Student: A phenylalanine on a target loop meets the first helix of this 93-residue minibinder. The target is an invasion associated locus B family protein from Paracoccaceae.

Target sequence: MRSALFAICLFAALPAIAQDRAGNNTPGDWVVTHQKHFGLWDSVCDERAEADAMTRRCYIRYVDVFSPRPDFAAHFLFVTPEADGVRIEYGSEPGTRFARGGNRIESDGAVVWSTDRAACLTGGSCVFAGVEAADLYARLKQGGAWRFDFADRHGHIRSLDWNLAPFAEAAADFEAEAAARGLR

Starting binder: MVNLENLMEYLEKLKIEIAAERRKTKDPKKASKLADEILFAAGVSGVAYSLQEKGEKTASLEALKKAVKEYSPSRTKELAKAIIKFLEEEDKK

A model of the two together, with the target as the first chain:
């Protein structure tokens, strides 16, 4: 539901609590209308009846929780449509801490993308929009590996790799399904 | 008052258990629901962690129950009830 945008001007200082953040755990009765798996990458669409309209969403989602017991790591990625591109949100288990250079995409043995943005180096969520999202999205489609070297919230050093080879197929599916629903 | 580190540990165990079940299931709808539950638990973990970063060791039962309700889509309703029950038991200590 996006009907409150005009009224939200008074709420600009509040968290975006009414914000529709597809794929991220938002309240409501979302019904899945499309789901396809590409390795660990999901292309999903869902919908919810609101007061006088159907709200539809499509997104790419990666939810990775692995634990060599007793240890724990959780990392998430969401790609959602925007009017002229995509929004990308990366999140990790709260308390996760990356060294500089520990959050990067590699291809053919070279770093082709990285971030040292504070929000991306600490647990929680970091968001890419506009040109930064377009750049990252294009790099994800090229494949390679997204590599994470971090300390978990218990202080243990961990490494995690995401295989990006299936991402281009997930992106193609996501783009087609979003277009079919008028979301791009 | 609810101990925030105990809550963080509980949510960590919960996410691990749900992820293990998700890896075992062959039903795509169940796998999607379990992913929603992991993300829900991660949201609650984020609230608890934010309070710990401000220096809090405990938080009120009422505040934490509100946070659980704010993060709970309908598909995670049973998990939300389990988390609330944990919060109530912690509050008694």
């Amino acid at each position: 539901m996006r009907s409150a945008l005009f009224a939200i001007c008074l709420f600009a200082a509040l968290p975006a609590i009414a914000q529709d953040r597809a794929g991220n755990n938002t309240p409501g009765d979302w019904v899945v209308t499309h789901q396809k798996h590409f390795g660990l990458w999901d292309s999903v669409c869902d919908e919810r009846a609101e007061a006088d309209a159907m709200t539809r969403r499509c997104y790419i989602r990666y939810v990775d929780v692995f634990s060599p017991r007793p240890d724990f790591a959780a990392h998430f990625l969401f790609v959602t449509p925007e009017a002229d591109g995509v929004r990308i949100e990366y999140g990790s288990e709260p308390g996760t801490r990356f060294a500089r250079g520990g959050n990067r995409i590699e291809s053919d043995g070279a770093v082709v993308w990285s971030t040292d943005r504070a929000a991306c180096l600490t647990g929680g969520s970091c968001v890419f929009a506009g040109v930064e999202a377009a750049d990252l999205y294009a790099r994800l489609k090229q494949g390679g590996a997204w590599r994470f070297d971090f300390a978990d919230r218990h202080g243990h050093i961990r490494s995690l790799d995401w295989n990006l080879a299936p991402f281009a197929e997930a992106a193609a599916d996501f783009e087609a399904e979003a277009a079919a629903r008028g979301l791009r | 008052m609810v101990n925030l580190e105990n809550l963080m540990e509980y949510l960590e165990k919960l996410k691990i258990e749900i992820a293990a079940e998700r890896r075992k299931t062959k039903d795509p709808k169940k796998a999607s629901k379990l992913a929603d539950e992991i993300l829900f638990a991660a949201g609650v973990s984020g609230v608890a962690y934010s309070l710990q970063e401000k220096g809090e060791k405990t938080a009120s039962l009422e505040a934490l129950k509100k946070a659980v309700k704010e993060y709970s889509p309908s598909r995670t309703k049973e998990l939300a009830k389990a988390i609330i029950k944990f919060l109530e038991e912690e509050d008694k200590k």

Tutor: The structures and binding effects are all computed, not measured, and may be mistaken. Each trial mutates the parent sequence, the best binder so far.

Student: Do leucine 39 to glutamine and glutamate 70 to glutamine help or hurt?

Tutor: They hurt predicted binding badly. Binder Leu39 sits against target Val63, Phe76 and Phe78, while binder Glu70 grazes target Pro27. No reliable pose emerges; polar glutamine probably suits Leu39's greasy patch poorly.

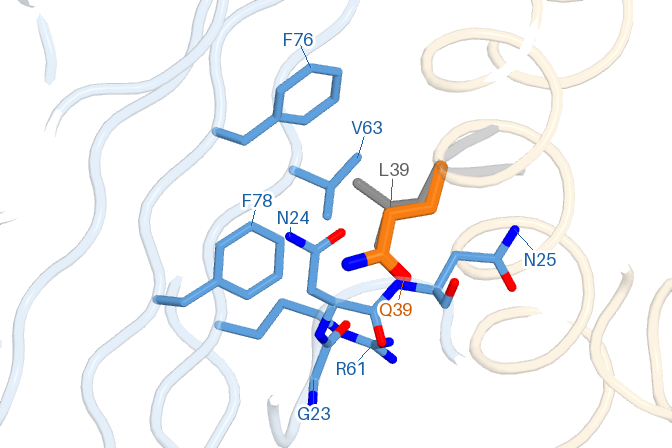
Leucine 39 to glutamine, overlaid on the parent pose near target Val63, Phe76 and Phe78, with the old side chain gray, the new orange and target residues blue. Only one of the repeated predictions is pictured each time, with dashes for its possible hydrogen bonds; the text follows the consensus of the predictions, so the two can differ.

Student: I can only budget for improved binding. Do methionine 8 to glutamine and serine 72 to proline qualify?

Tutor: They don't; predicted binding plunges, and the pose is uncertain. Originally, binder Met8 leans on target Arg153 and binder Ser72 brushes target Pro27. Poorer packing or a stiffened loop could be responsible.

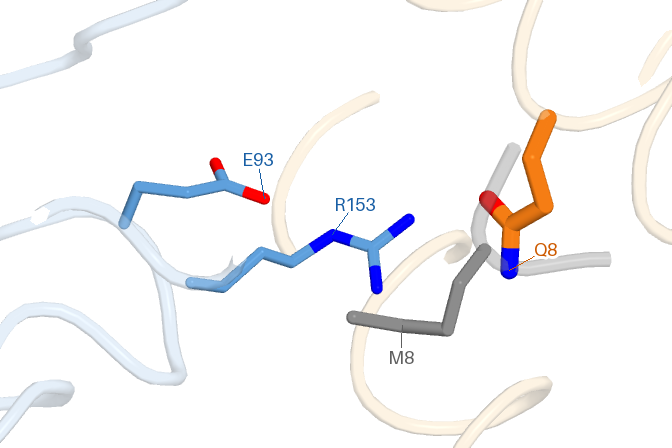
Methionine 8 to glutamine, overlaid on the parent pose near target Glu93 and Arg153.

Student: After lysine 15 to phenylalanine and phenylalanine 40 to proline, does binding go down?

Tutor: Yes, steeply in the prediction, with no dependable pose. Phenylalanine cannot replace binder Lys15's salt bridge to target Glu93. Binder Phe40 only skims target Asn25, but proline there may break the second helix.

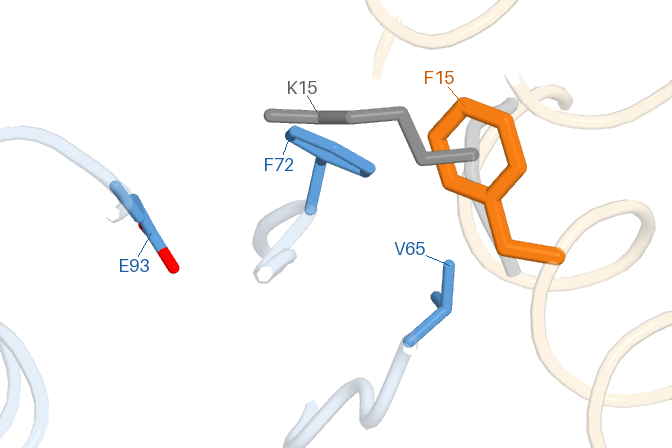
Lysine 15 to phenylalanine, with target Val65, Phe72 and Glu93.

Student: Do glutamate 5 to aspartate and leucine 39 to alanine help or hurt?

Tutor: They hurt greatly, by prediction, leaving the placement unresolved. Aspartate shortens the binder side chain that pairs with target Arg153. Alanine probably leaves target Val63, Phe76 and Phe78 poorly covered.

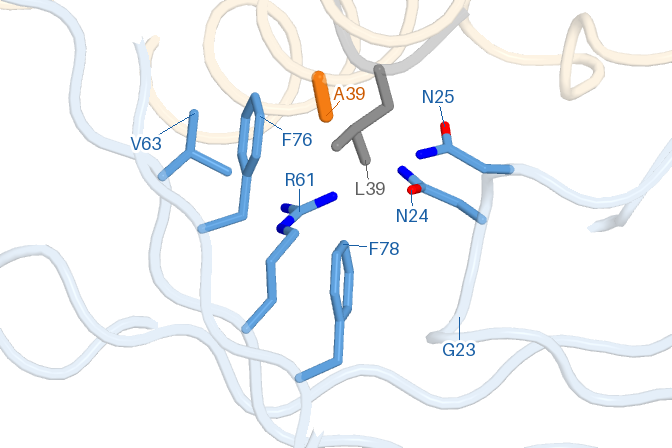
Leucine 39 to alanine, with target Val63, Phe76 and Phe78.

Student: Do serine 32 to tyrosine and tyrosine 49 to leucine qualify as an improvement?

Tutor: No; expected binding falls sharply, without a trustworthy pose. Binder Ser32 hydrogen-bonds to target Arg61, and binder Tyr49 covers target Pro94 and Gly95. Tyrosine may crowd the first spot, and leucine offers no flat ring for the second.

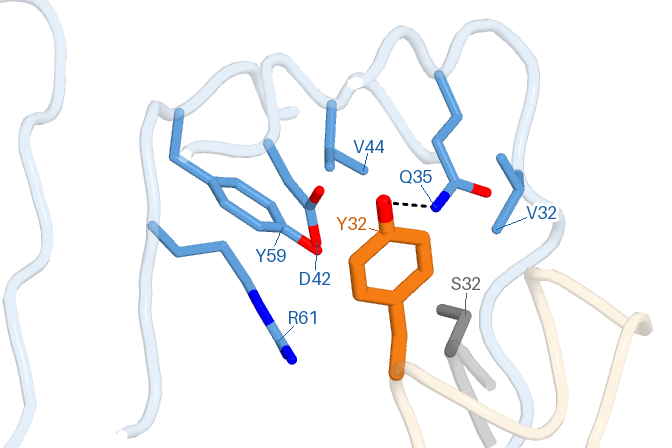
Serine 32 to tyrosine, with target Asp42, Val44 and Arg61.

Student: Does binding drop with alanine 35 to phenylalanine and aspartate 36 to glutamine?

Tutor: Yes, modelled binding is far weaker and the pose unclear. Binder Ala35 lies just against target Arg61 and Val63, where a ring may not fit. Glutamine also removes the charge pairing binder Asp36 with that arginine.

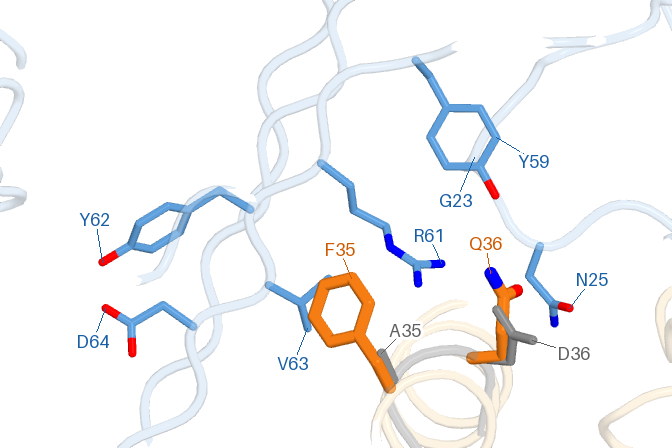
Alanine 35 to phenylalanine and aspartate 36 to glutamine, overlaid on the parent pose near target Arg61 and Val63.

Student: Do alanine 35 to leucine and glutamate 53 to tyrosine help or hurt?

Tutor: They hurt predicted binding severely, again with no settled pose. Binder Glu53 has no lasting target contact, so crowding at binder position 35 seems likelier, though neither mutation is tested alone.

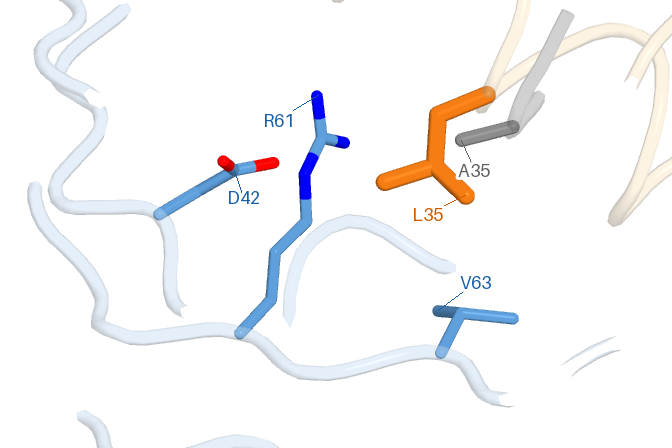
Alanine 35 to leucine, with target Asp42, Arg61 and Val63.

Student: Do glutamate 70 to tyrosine and serine 72 to alanine make my budget?

Tutor: They don't; computed binding goes down. Both original residues graze target Pro27; now binder Tyr70 rests on it and binder Ala72 brushes target Gly28. The binder shifts, gaining a backbone hydrogen bond to target His37, but its Glu9 loses target Arg153 and its Ala42 loses target Phe76. Those losses may outweigh the gains.

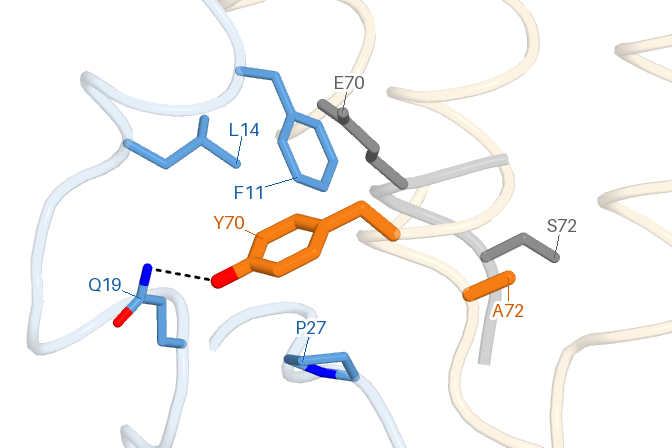
Glutamate 70 to tyrosine and serine 72 to alanine, with target Gln19 and Pro27.

Student: After glutamate 12 to phenylalanine and lysine 15 to tyrosine, does binding fall?

Tutor: Yes, it is predicted to fall. Both rings touch target Phe72, as their predecessors do, but the salt bridges to target Arg153 and Glu93 and the hydrogen bond to target His154 vanish. Binder Arg75 also releases target Trp30. Aromatic packing apparently doesn't compensate.

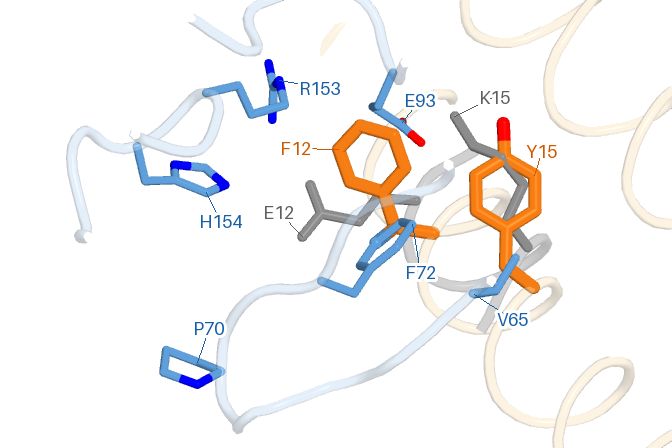
Glutamate 12 to phenylalanine and lysine 15 to tyrosine, with target Phe72, Glu93 and Arg153.

Student: Do glutamate 12 to valine and isoleucine 16 to valine help or hurt?

Tutor: They help predicted binding, and this becomes the parent sequence. Binder Val12 keeps target Phe72 while giving up target Arg153 and His154, so those polar links seem dispensable. Binder Val16, like isoleucine, meets target Ser67 and Phe72. The binder shifts, bringing its Pro28 and Ala31 onto target His37; perhaps smaller side chains let it settle better.

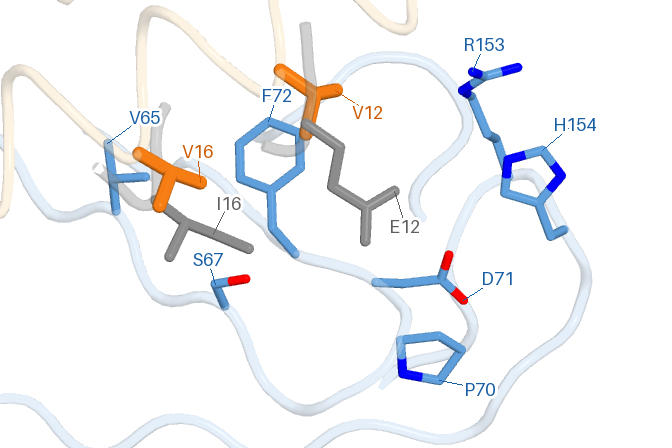
Glutamate 12 to valine and isoleucine 16 to valine, with target Ser67, Phe72 and Arg153.

Student: Do tyrosine 49 to tryptophan and serine 50 to alanine qualify?

Tutor: They don't; expected binding declines. Binder Trp49 retains target Pro94 and Gly95 and adds target Arg153, while alanine loses serine's faint touch on target Pro15. The cost may lie elsewhere: the binder moves, separating its Pro28 from target His37 and its Arg75 from target Trp30.

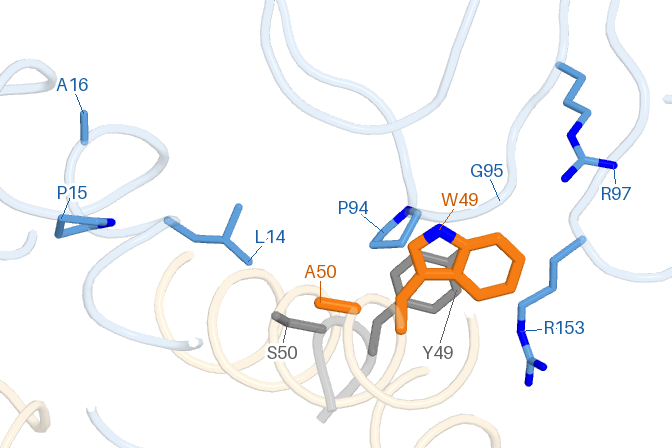
Tyrosine 49 to tryptophan and serine 50 to alanine, with target Pro15, Pro94, Gly95 and Arg153.

Student: Does binding go down with serine 32 to valine and glycine 43 to lysine?

Tutor: No, predicted binding rises greatly, and both join the parent sequence. Binder Ser32 hydrogen-bonds to target Gln35 and Arg61; valine instead nestles against target Asp42 and Val44, holding the arginine through its backbone. Binder Lys43 reaches target Asn25, where glycine has no stable contact, despite the like charge of nearby target Arg21. In the shifted pose, binder Arg23 pairs with target Asp64, binder Arg22 bonds to target Leu40's backbone, and binder Pro28 meets target Lys36. Better packing and a helix steadied by replacing glycine could both contribute.

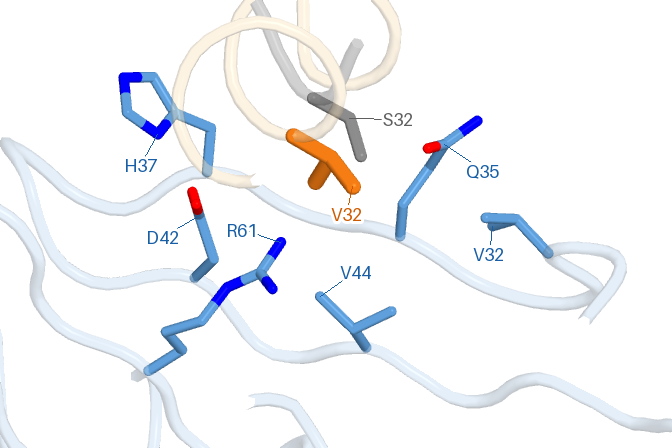
Serine 32 to valine, with target Gln35, Asp42, Val44 and Arg61.

Student: Do leucine 51 to glutamate and glutamine 52 to phenylalanine help or hurt?

Tutor: They hurt modelled binding. Binder Gln52 grazes target Arg153, and neither new residue holds the target. The pose changes, adding packing on target Pro27, but binder Glu5 and Met8 leave that arginine and binder Lys43 leaves target Asn25. The effect looks indirect.

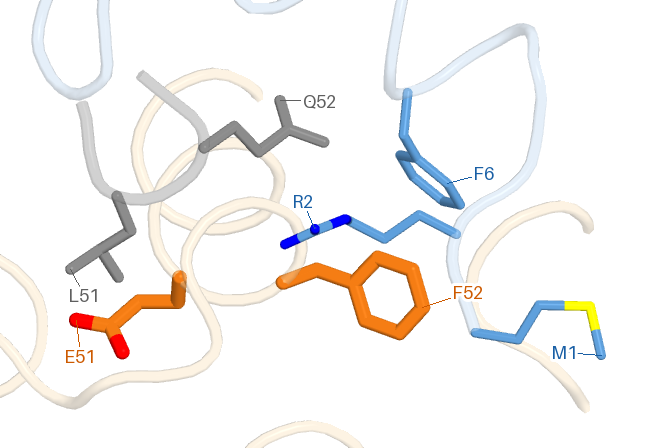
Leucine 51 to glutamate and glutamine 52 to phenylalanine, with the old binder overlaid on the new pose near target Met1, Arg2 and Phe6.

Student: Are proline 28 to phenylalanine and alanine 67 to valine worth my budget?

Tutor: No; predicted binding drops sharply. Binder Pro28 fits against target Gln35, Lys36 and His37, whereas phenylalanine keeps only the histidine, and binder Val32 slides off target Asp42 and Val44. Binder position 67 has no steady target contact either way, so the ring is the likelier cause.

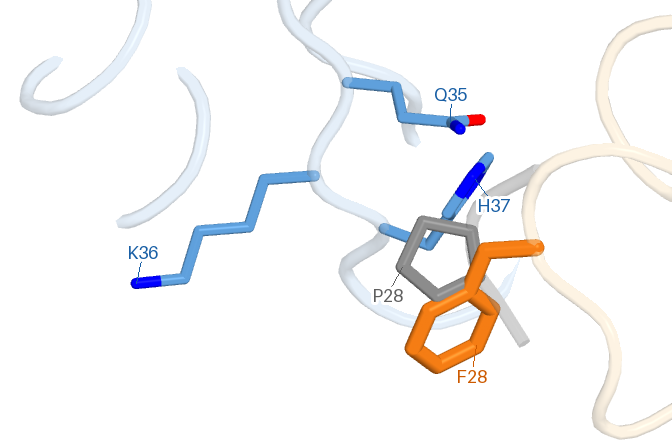
Proline 28 to phenylalanine, with target Gln35, Lys36 and His37.

Student: After alanine 31 to histidine and serine 74 to glutamine, does binding decrease?

Tutor: No, it stays about level in the prediction, so the parent sequence stands. Binder His31 keeps target His37 and adds target Leu40 and a hydrogen bond to target Asp42. Binder Gln74 preserves serine's backbone bond to target Gly28. However, binder Glu5 and Met8 lose target Arg153, possibly cancelling the gains.

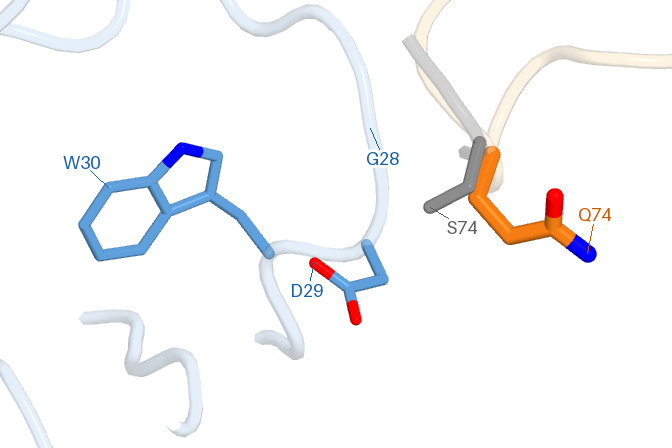
Serine 74 to glutamine, with target Gly28, Asp29 and Trp30.

Student: Which design is best overall?

Tutor: The one carrying glutamate 12 to valine, isoleucine 16 to valine, serine 32 to valine and glycine 43 to lysine, predicted to bind far better than the start.

Final binder: MVNLENLMEYLVKLKVEIAAERRKTKDPKKAVKLADEILFAAKVSGVAYSLQEKGEKTASLEALKKAVKEYSPSRTKELAKAIIKFLEEEDKK

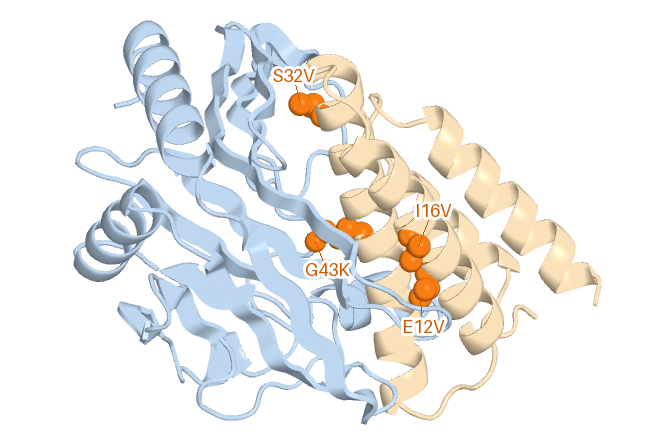
The final complex, target pale blue and binder pale orange, with side chains that differ from the start as orange spheres.

Student: What does this target want from a binder?

Tutor: The predictions favor a hydrophobic center, with binder Ile38, Leu39 and Ala42 covering target Val63, Val65, Phe76 and Phe78. Complementary charges surround it: binder Glu5, Lys15, Arg22, Arg23 and Asp36 pair with target Arg153, Glu93, Asp42, Asp64 and Arg61, respectively. Binder Tyr49 covers target Pro94, while binder Ser74 and Arg75 hold the backbone of target Gly28 and Trp30.

They also favor compact residues at binder positions 12, 16, 28, 32 and 35. They disfavor large rings at 12, 28, 32 or 35, a tiny or polar replacement for binder Leu39, and proline in mid-helix. Because every mutation comes paired, each single-position preference remains an inference.